The target is a SmpA/OmlA domain-containing lipoprotein from Alteromonadales, and the binder is an antibody Fv. All structures and effects on binding described here are computed predictions, not measurements.

Target sequence: MKKGIFAIALSLTTLFGCATSTYSVGTDFPIEKASEIQKGKTTASELSQIFGEPYSKSVISQNEEKWLYFYSAGTAKAQSYIVTMDVKTTGNQKTLDILLKNGVVANYTITQNNNPSSMQVN

Starting design: VH: QVQLVESGGGLVQPGGSLRLSCAASGFTLRKVEISWVRQAPGKGLEWVSAIRRLLGSTYYADSVKGRFTISRDNSKNTLYLQMNSLRAEDTAVYYCARLAGDDDDDDEFHVWGQGTLVTVSS VL: QSALTQPASVSGSPGQSITISCTGTSSNIGAGDFVSWYQQHPGKAPKLMIYGVSNRASGVSNRFSGSKSGNTASLTISGLQAGDEADYYCSSDDFSTVKDVFGTGTKVEIK

Folding the sequences together gives this model.
Amino acid sequence: MKKGIFAIALSLTTLFGCATSTYSVGTDFPIEKASEIQKGKTTASELSQIFGEPYSKSVISQNEEKWLYFYSAGTAKAQSYIVTMDVKTTGNQKTLDILLKNGVVANYTITQNNNPSSMQVN
Amino acid sequence: QVQLVESGGGLVQPGGSLRLSCAASGFTLRKVEISWVRQAPGKGLEWVSAIRRLLGSTYYADSVKGRFTISRDNSKNTLYLQMNSLRAEDTAVYYCARLAGDDDDDDEFHVWGQGTLVTVSS
Amino acid sequence: QSALTQPASVSGSPGQSITISCTGTSSNIGAGDFVSWYQQHPGKAPKLMIYGVSNRASGVSNRFSGSKSGNTASLTISGLQAGDEADYYCSSDDFSTVKDVFGTGTKVEIK
Repeated sequence: MKKGIFAIALSLTTLFGCATSTYSVGTDFPIEKASEIQKGKTTASELSQIFGEPYSKSVISQNEEKWLYFYSAGTAKAQSYIVTMDVKTTGNQKTLDILLKNGVVANYTITQNNNPSSMQVN
Repeated sequence: QVQLVESGGGLVQPGGSLRLSCAASGFTLRKVEISWVRQAPGKGLEWVSAIRRLLGSTYYADSVKGRFTISRDNSKNTLYLQMNSLRAEDTAVYYCARLAGDDDDDDEFHVWGQGTLVTVSS
Repeated sequence: QSALTQPASVSGSPGQSITISCTGTSSNIGAGDFVSWYQQHPGKAPKLMIYGVSNRASGVSNRFSGSKSGNTASLTISGLQAGDEADYYCSSDDFSTVKDVFGTGTKVEIK
């Protein structure tokens, strides 16, 4: 499961209590501009100007790096039933994964995922 | 139909200035990178300048840096090359062209203009 | 920025196969898969034949094929025809200068 990271704010004050929390991981970025990236042309400096600082950078080899732009956000809703608690999460996740050679984009991949999920806590 | 048409070439004295135009039709100029490429008489192709689509950053061959300025007017769908401090070695046919460089972009319209001759002579 | 090195000329008989080499460096041809080949007939603008090392441009005969190994790219023309007589240029992005670079050009002659 993705499908996400959730945080639960639990209230035990009522039998029919409902708690809602929001979560986010990473920093939002304009993924719609990724289609304007030019392979073999767009530089690391240009990426930083448009998308900001990446979520992570990994050295792959001498002169090769991978930059990951990542953002995931949504809500977690908890419904209390005396002995159990149902938790539902809704949200989306977006990823822009970039391979750089000598500070220039060699390739990139866009991934978006918007899957609700639920779980039951005992 | 995708087309590029250069204009503005002619005879100019050393130290003079000239502005070339490249009118684009059949596509939106802002959405693609178009380069200026020149070919001196009896010589090979030389890349001159380009403007990036993502940030509009400009790049120049070392031989023309500081003397030439690339720009575009999106409202006229036209690319320009302002050439100052012209020298005899700038004599060439000047093309505007979409150069191939991205192998996973299926909207590749590869087009060259017919060229415009610039002659720098006293 | 140095041009990519090509032989000045290559010749062949009708029906033969010929290969044009294009040698660069680890910062251009050796760094990525952004090699292109252009055909230019006298008095005409260049025409794209191959992009991305080995992809034929729309409308280009399957007699044209491209490849690379290390810092050298190659264009092969099989079934050589009179209409193939032209100048051929390779080009590549350069990951160190962020500029395009052209080869020195090769004249193909039919003997």

Numbering runs sequentially along each chain. Binder residues are marked heavy-chain or light-chain, and the rest belong to the target. The site centres on a loop from I37 to T43, flanked by helical residues such as E36, E46, Q49 and I50. Beside it lie the strand residues K101, V104 and A106.

## Candidate 1

Are heavy-chain R52->W, L55->V and S57->R, with light-chain F95->S, likely to strengthen binding?

Prediction: No, they probably weaken it greatly.

In the starting design, heavy-chain R52 rests against K41, heavy-chain L55 against E46, Q49 and I50, and heavy-chain S57 grazes E46. Light-chain F95 covers G40, K101, V104 and A106. The variant cannot be placed reliably on the target. Shrinking two hydrophobic side chains may contribute, but no single mutation can be blamed.

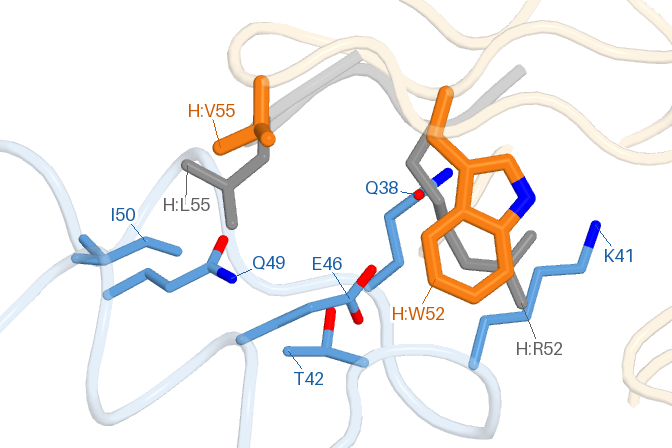
Heavy-chain R52->W and L55->V near K41, E46, Q49 and I50, with old side chains gray, new ones orange and target residues blue. The close-ups each come from a single predicted structure, whose polar contacts are dashed; some don't hold up in repeat predictions, and the text doesn't count them.

## Candidate 2

Would you expect light-chain D93->N to help this binder engage the target?

Prediction: Yes, it should help a great deal.

In CDR-L3, light-chain D93 lies against G40 and K41. Asparagine keeps the G40 contact and adds a hydrogen bond to its backbone. The likely reason is that an amide can donate a hydrogen bond, which a charged aspartate cannot. This becomes the running best.

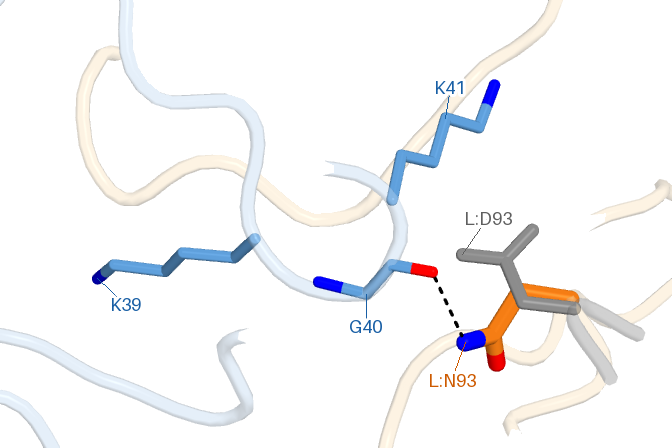
Light-chain D93->N beside K39, G40 and K41.

## Candidate 3

Relative to the running best, is a variant with heavy-chain D103->P and D104->P and light-chain F34->Y and D100->Y a tighter or a looser binder?

Prediction: Much looser.

Heavy-chain D103 has no stable contact, but heavy-chain D104 forms a salt bridge with K39 and light-chain D100 with K41. Light-chain F34 leans on K39 and G40. No dependable binding mode emerges afterwards, perhaps because these charge pairs are gone or the prolines reshape CDR-H3.

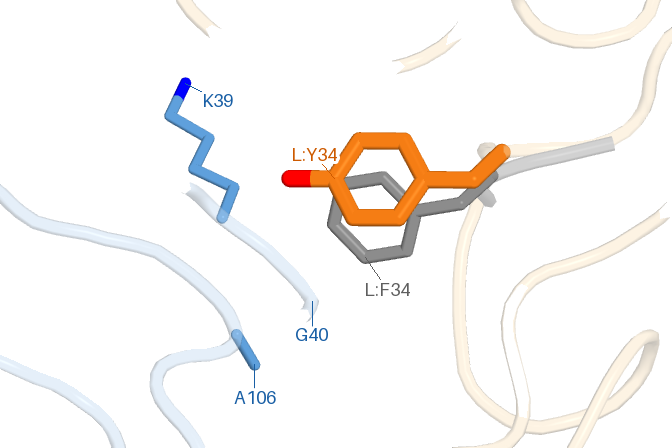
Light-chain F34->Y near K39, G40 and A106.

## Candidate 4

Would the light-chain F34->N variant bind the target better or worse than the running best?

Prediction: Worse.

The CDR-L1 ring lies against K39 and G40, whereas asparagine only brushes K39 and K41. Heavy-chain R53 also loses its hydrogen bond to the I37 backbone. A broad, flat side chain seems to cover this bend in the loop better than a small polar one.

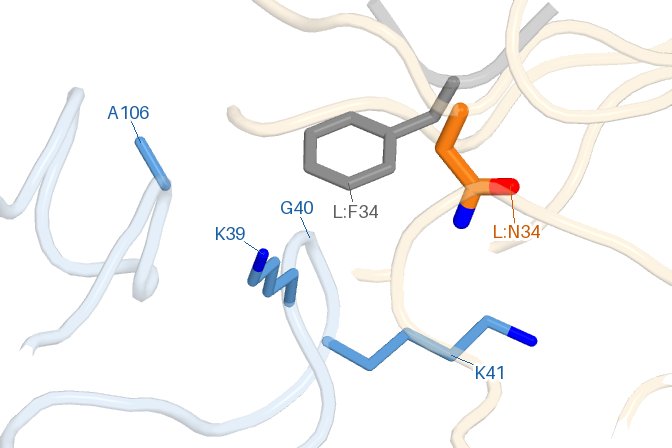
Light-chain F34->N near K39, G40 and K41.

## Candidate 5

What is your verdict on heavy-chain L54->T: a help, a hindrance, or neither for binding?

Prediction: A help.

In CDR-H2, the leucine touches E36 and I50. With threonine, the residue hydrogen-bonds to the E36 backbone, Q38 and T42, and sits against T42 and E46. Heavy-chain R52 and D102 gain contact with Q38, and the latter bonds to the K39 backbone, though heavy-chain R53 gives up its bond to E36. A small side chain with a hydroxyl apparently suits this polar spot. The mutation joins the running best.

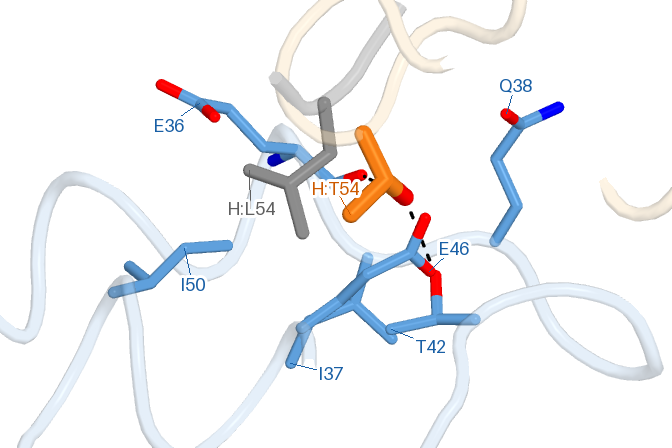
Heavy-chain L54->T among E36, Q38, T42, E46 and I50.

## Candidate 6

Are heavy-chain T54->I, L55->I and D102->L, with light-chain F95->G, likely to strengthen binding?

Prediction: No, they probably weaken it severely.

The set removes the hydroxyl of heavy-chain T54 and the ring of light-chain F95. It also alters heavy-chain L55 on the helix and heavy-chain D102 beside Q38 and K39. The resulting complex is too uncertain to separate these effects.

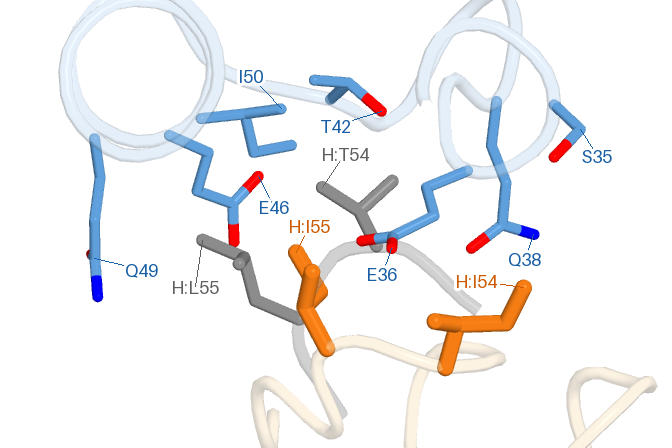
Heavy-chain T54->I and L55->I laid onto the earlier design's pose, near E36, T42, E46 and I50.

## Candidate 7

Would you expect heavy-chain R52->G and D102->A, with light-chain N93->D and F95->L, to help engagement?

Prediction: No, they should hinder it badly.

Both heavy-chain residues touch Q38 and are cut short, while the light chain loses the amide bonded to G40 and the ring over V104. No convincing fit is found. Undoing the gain of candidate 2 plausibly explains part of this.

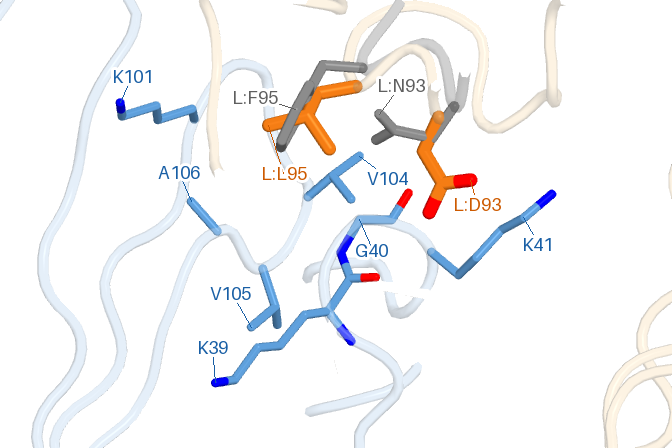
Light-chain F95->L and N93->D near G40, K41, K101 and V104.

## Candidate 8

Relative to the running best, is the light-chain V98->N variant a tighter or a looser binder?

Prediction: Neither; affinity roughly matches.

Valine touches T43, while asparagine bonds to the K41 backbone and reaches V104. Elsewhere, heavy-chain D103 gains contact with K39, but heavy-chain E33 stops packing on K41, heavy-chain R52 leaves Q38 and heavy-chain Y59 loses a hydrogen bond to E46. Gains and losses may cancel, and the running best is unchanged.

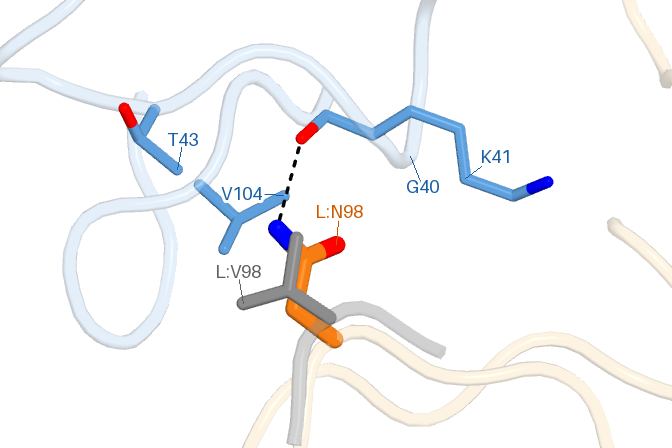
Light-chain V98->N near K41, T43 and V104.

## Candidate 9

Would the light-chain F95->Y variant bind better or worse than the running best?

Prediction: Neither; about the same.

Both rings cover G40, K101, V104 and A106. The extra hydroxyl appears to be tolerated without adding an interaction, and the mutation is not adopted here.

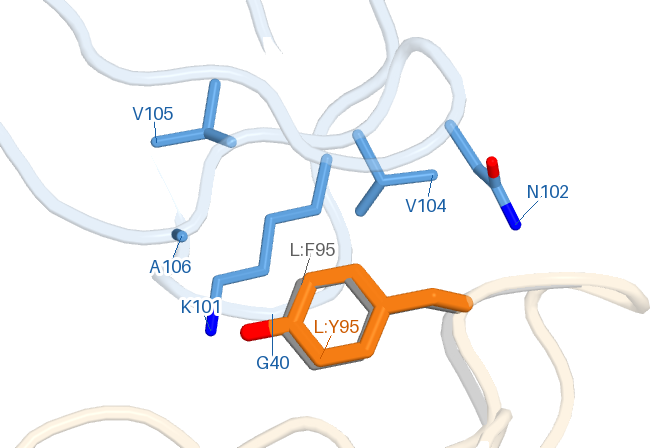
Light-chain F95->Y against G40, K101, V104 and A106.

## Candidate 10

Are heavy-chain E33->D, R53->S and L55->W, with light-chain V98->Q, a help, a hindrance, or neither?

Prediction: A major hindrance.

Heavy-chain E33 links Q38 and K41, and heavy-chain R53 bonds along the stretch from S35 to Q38. Shorter replacements may not reach, and tryptophan may crowd the helix where leucine fits. Light-chain V98, on T43, changes too. Without a reliable modelled complex, these remain guesses.

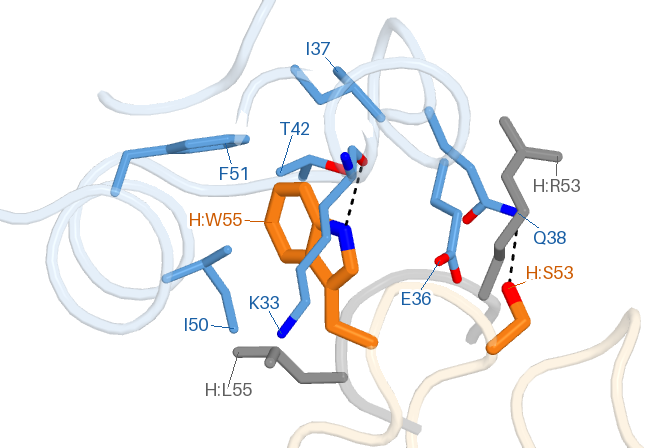
Heavy-chain L55->W and R53->S near E36, I37, Q38 and I50.

## Candidate 11

Is heavy-chain R52->Y, with light-chain G32->S, F95->Y and V98->N, likely to strengthen binding?

Prediction: Yes, likely.

Heavy-chain R52 touches Q38 and K41, putting positive charge close to the lysine. Tyrosine keeps the K41 contact without that repulsion. Light-chain Y95 retains the ring contacts and adds a backbone hydrogen bond to N102. Light-chain N98 bonds to the K41 backbone and meets V104, while light-chain position 32 has no lasting contact before or after.

Since the two CDR-L3 mutations are each neutral alone, charge relief is a tempting explanation, but it is not isolated. All four mutations enter the running best.

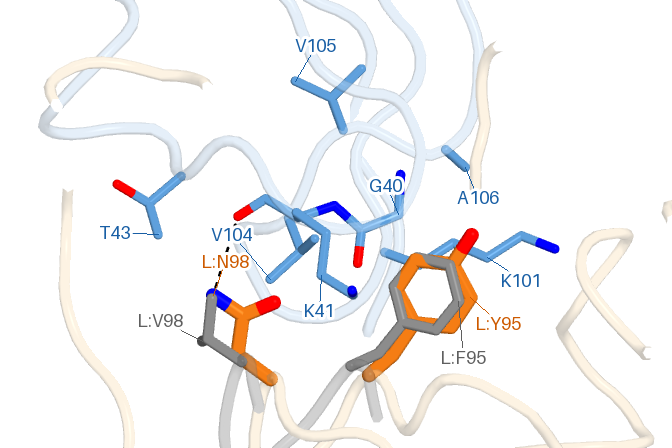
Light-chain F95->Y and V98->N near G40, K41, K101 and V104.

## Candidate 12

Would you expect heavy-chain D102->I to help this binder engage the target?

Prediction: No, engagement seems unaffected.

The CDR-H3 aspartate touches Q38 and K39 and bonds to the K39 backbone, while isoleucine merely skims K39. The contacts do not explain why losing them costs so little. The running best keeps aspartate.

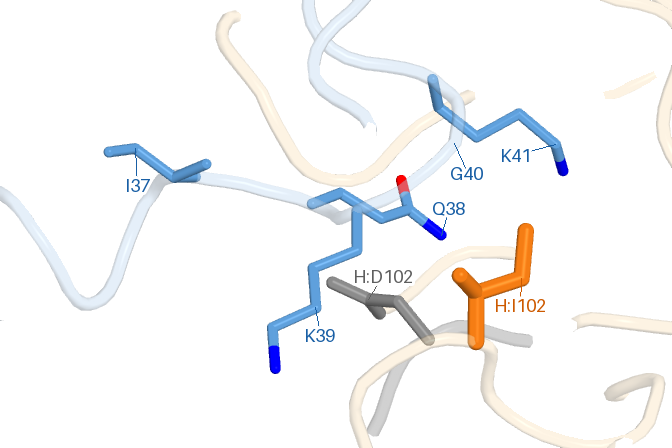
Heavy-chain D102->I beside Q38 and K39.

## Candidate 13

Is a variant with heavy-chain T54->R and D102->T and light-chain S96->W and N98->A a tighter or a looser binder than the running best?

Prediction: Far looser.

A long arginine replaces the threonine nestled among E36, Q38 and T42, and tryptophan replaces a serine that hardly reaches N102. The side chains bonded to the K39 and K41 backbones also go. Crowding is possible, but the variant's placement is too doubtful to tell.

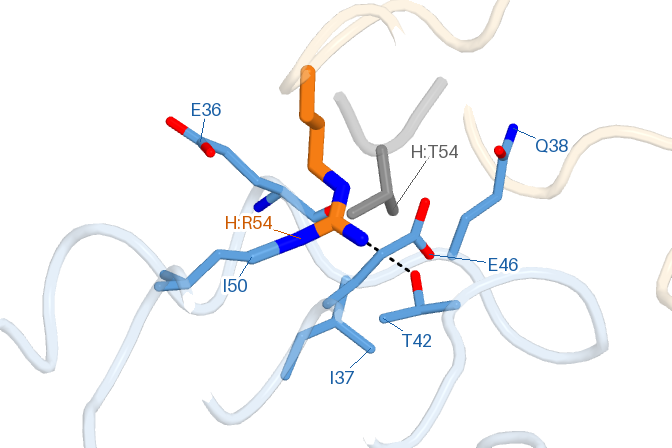
Heavy-chain T54->R near E36, Q38, T42 and E46.

## Candidate 14

Would heavy-chain E33->K, R53->Y and L55->Y, with light-chain Y95->R, bind better or worse than the running best?

Prediction: Much worse.

The salt bridge partner of K41 turns positive, and an arginine replaces the ring beside K101, so repulsion is plausible. Bulky rings also arrive where CDR-H2 meets I37, Q38 and the helix. No trustworthy arrangement results.

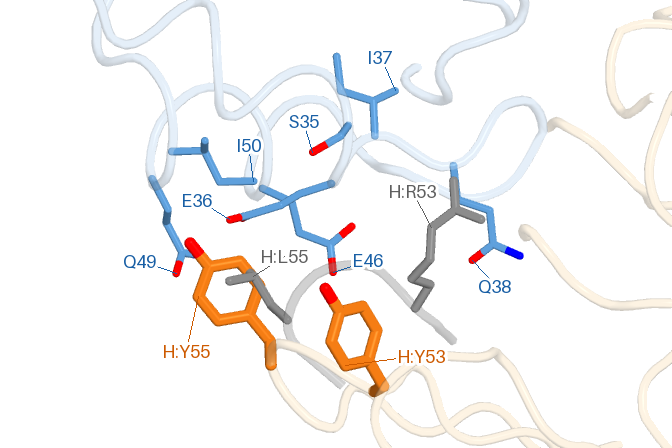
Heavy-chain L55->Y and R53->Y laid onto the earlier design's pose, near I37, Q38, E46 and I50.

## Candidate 15

What is your verdict on heavy-chain Y52->R, T54->L and D102->A, with light-chain Y95->L: a help, a hindrance, or neither?

Prediction: A large hindrance.

Heavy-chain R52 again puts like charge beside K41. Heavy-chain L54 touches E36, E46 and I50 but lacks threonine's hydrogen bonds, and heavy-chain A102 scarcely reaches Q38 or K39. Light-chain L95 meets only N102 and V104, and light-chain A31 loses its bond to K101. A new salt bridge from heavy-chain R30 to E36 apparently cannot offset the combined losses.

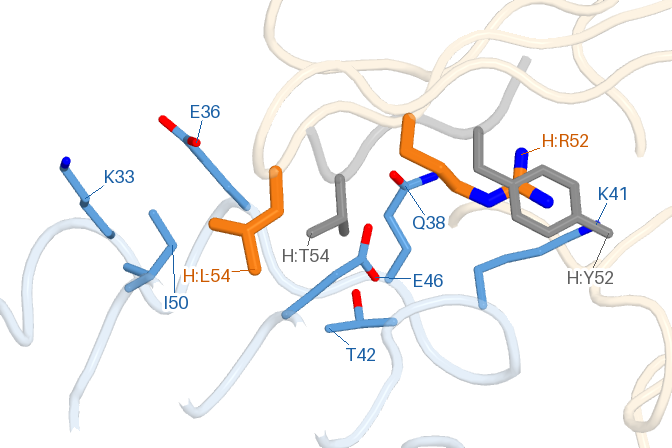
Heavy-chain T54->L and Y52->R near E36, K41, T42 and E46.

## Candidate 16

Is heavy-chain R53->P likely to strengthen binding?

Prediction: No, it probably weakens it sharply.

The arginine bonds to the I37 backbone, rests on Q38 and bonds to Q38 through its own backbone. With proline, no credible complex forms. Proline lacks both the long side chain and the backbone NH, and it may distort CDR-H2.

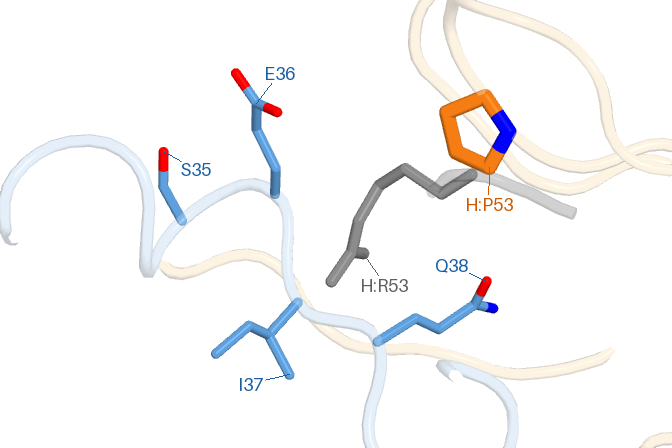
Heavy-chain R53->P laid onto the earlier design's pose, near E36, I37 and Q38.

## What the target wants

The best design overall is candidate 11, which is predicted to bind far better than the start, with a confidently modelled interface. It carries heavy-chain R52->Y and L54->T and light-chain G32->S, D93->N, F95->Y and V98->N.

Final design: VH: QVQLVESGGGLVQPGGSLRLSCAASGFTLRKVEISWVRQAPGKGLEWVSAIYRTLGSTYYADSVKGRFTISRDNSKNTLYLQMNSLRAEDTAVYYCARLAGDDDDDDEFHVWGQGTLVTVSS VL: QSALTQPASVSGSPGQSITISCTGTSSNIGASDFVSWYQQHPGKAPKLMIYGVSNRASGVSNRFSGSKSGNTASLTISGLQAGDEADYYCSSNDYSTNKDVFGTGTKVEIK

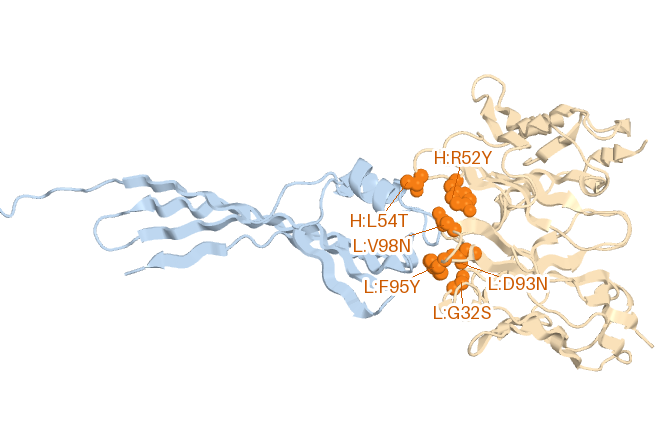
The final complex, with the target pale blue, the binder pale orange and side chains that differ from the start as orange spheres.

The predictions favor hydrogen bonds to the exposed target backbone from E36 to G40. The clearest cases are asparagine at light-chain 93 and threonine at heavy-chain 54, with heavy-chain R53 kept alongside. They also favor a ring at light-chain 34 against K39 and G40. At light-chain 95, phenylalanine and tyrosine serve about equally over K101, V104 and A106.

Around K41, the best design has acidic heavy-chain E33 and light-chain D100 and an uncharged heavy-chain Y52, while heavy-chain L55 covers the helix near I50. These positions change only in groups, so their individual worth is less certain. Heavy-chain 102 and light-chain 98 each tolerate a change in polarity.

The predictions argue against proline at heavy-chain 53, a small polar residue at light-chain 34, and a return to aspartate at light-chain 93 or leucine at heavy-chain 54. More tentatively, they discourage positive charge near K41 and replacing several well-fitted contact residues at once.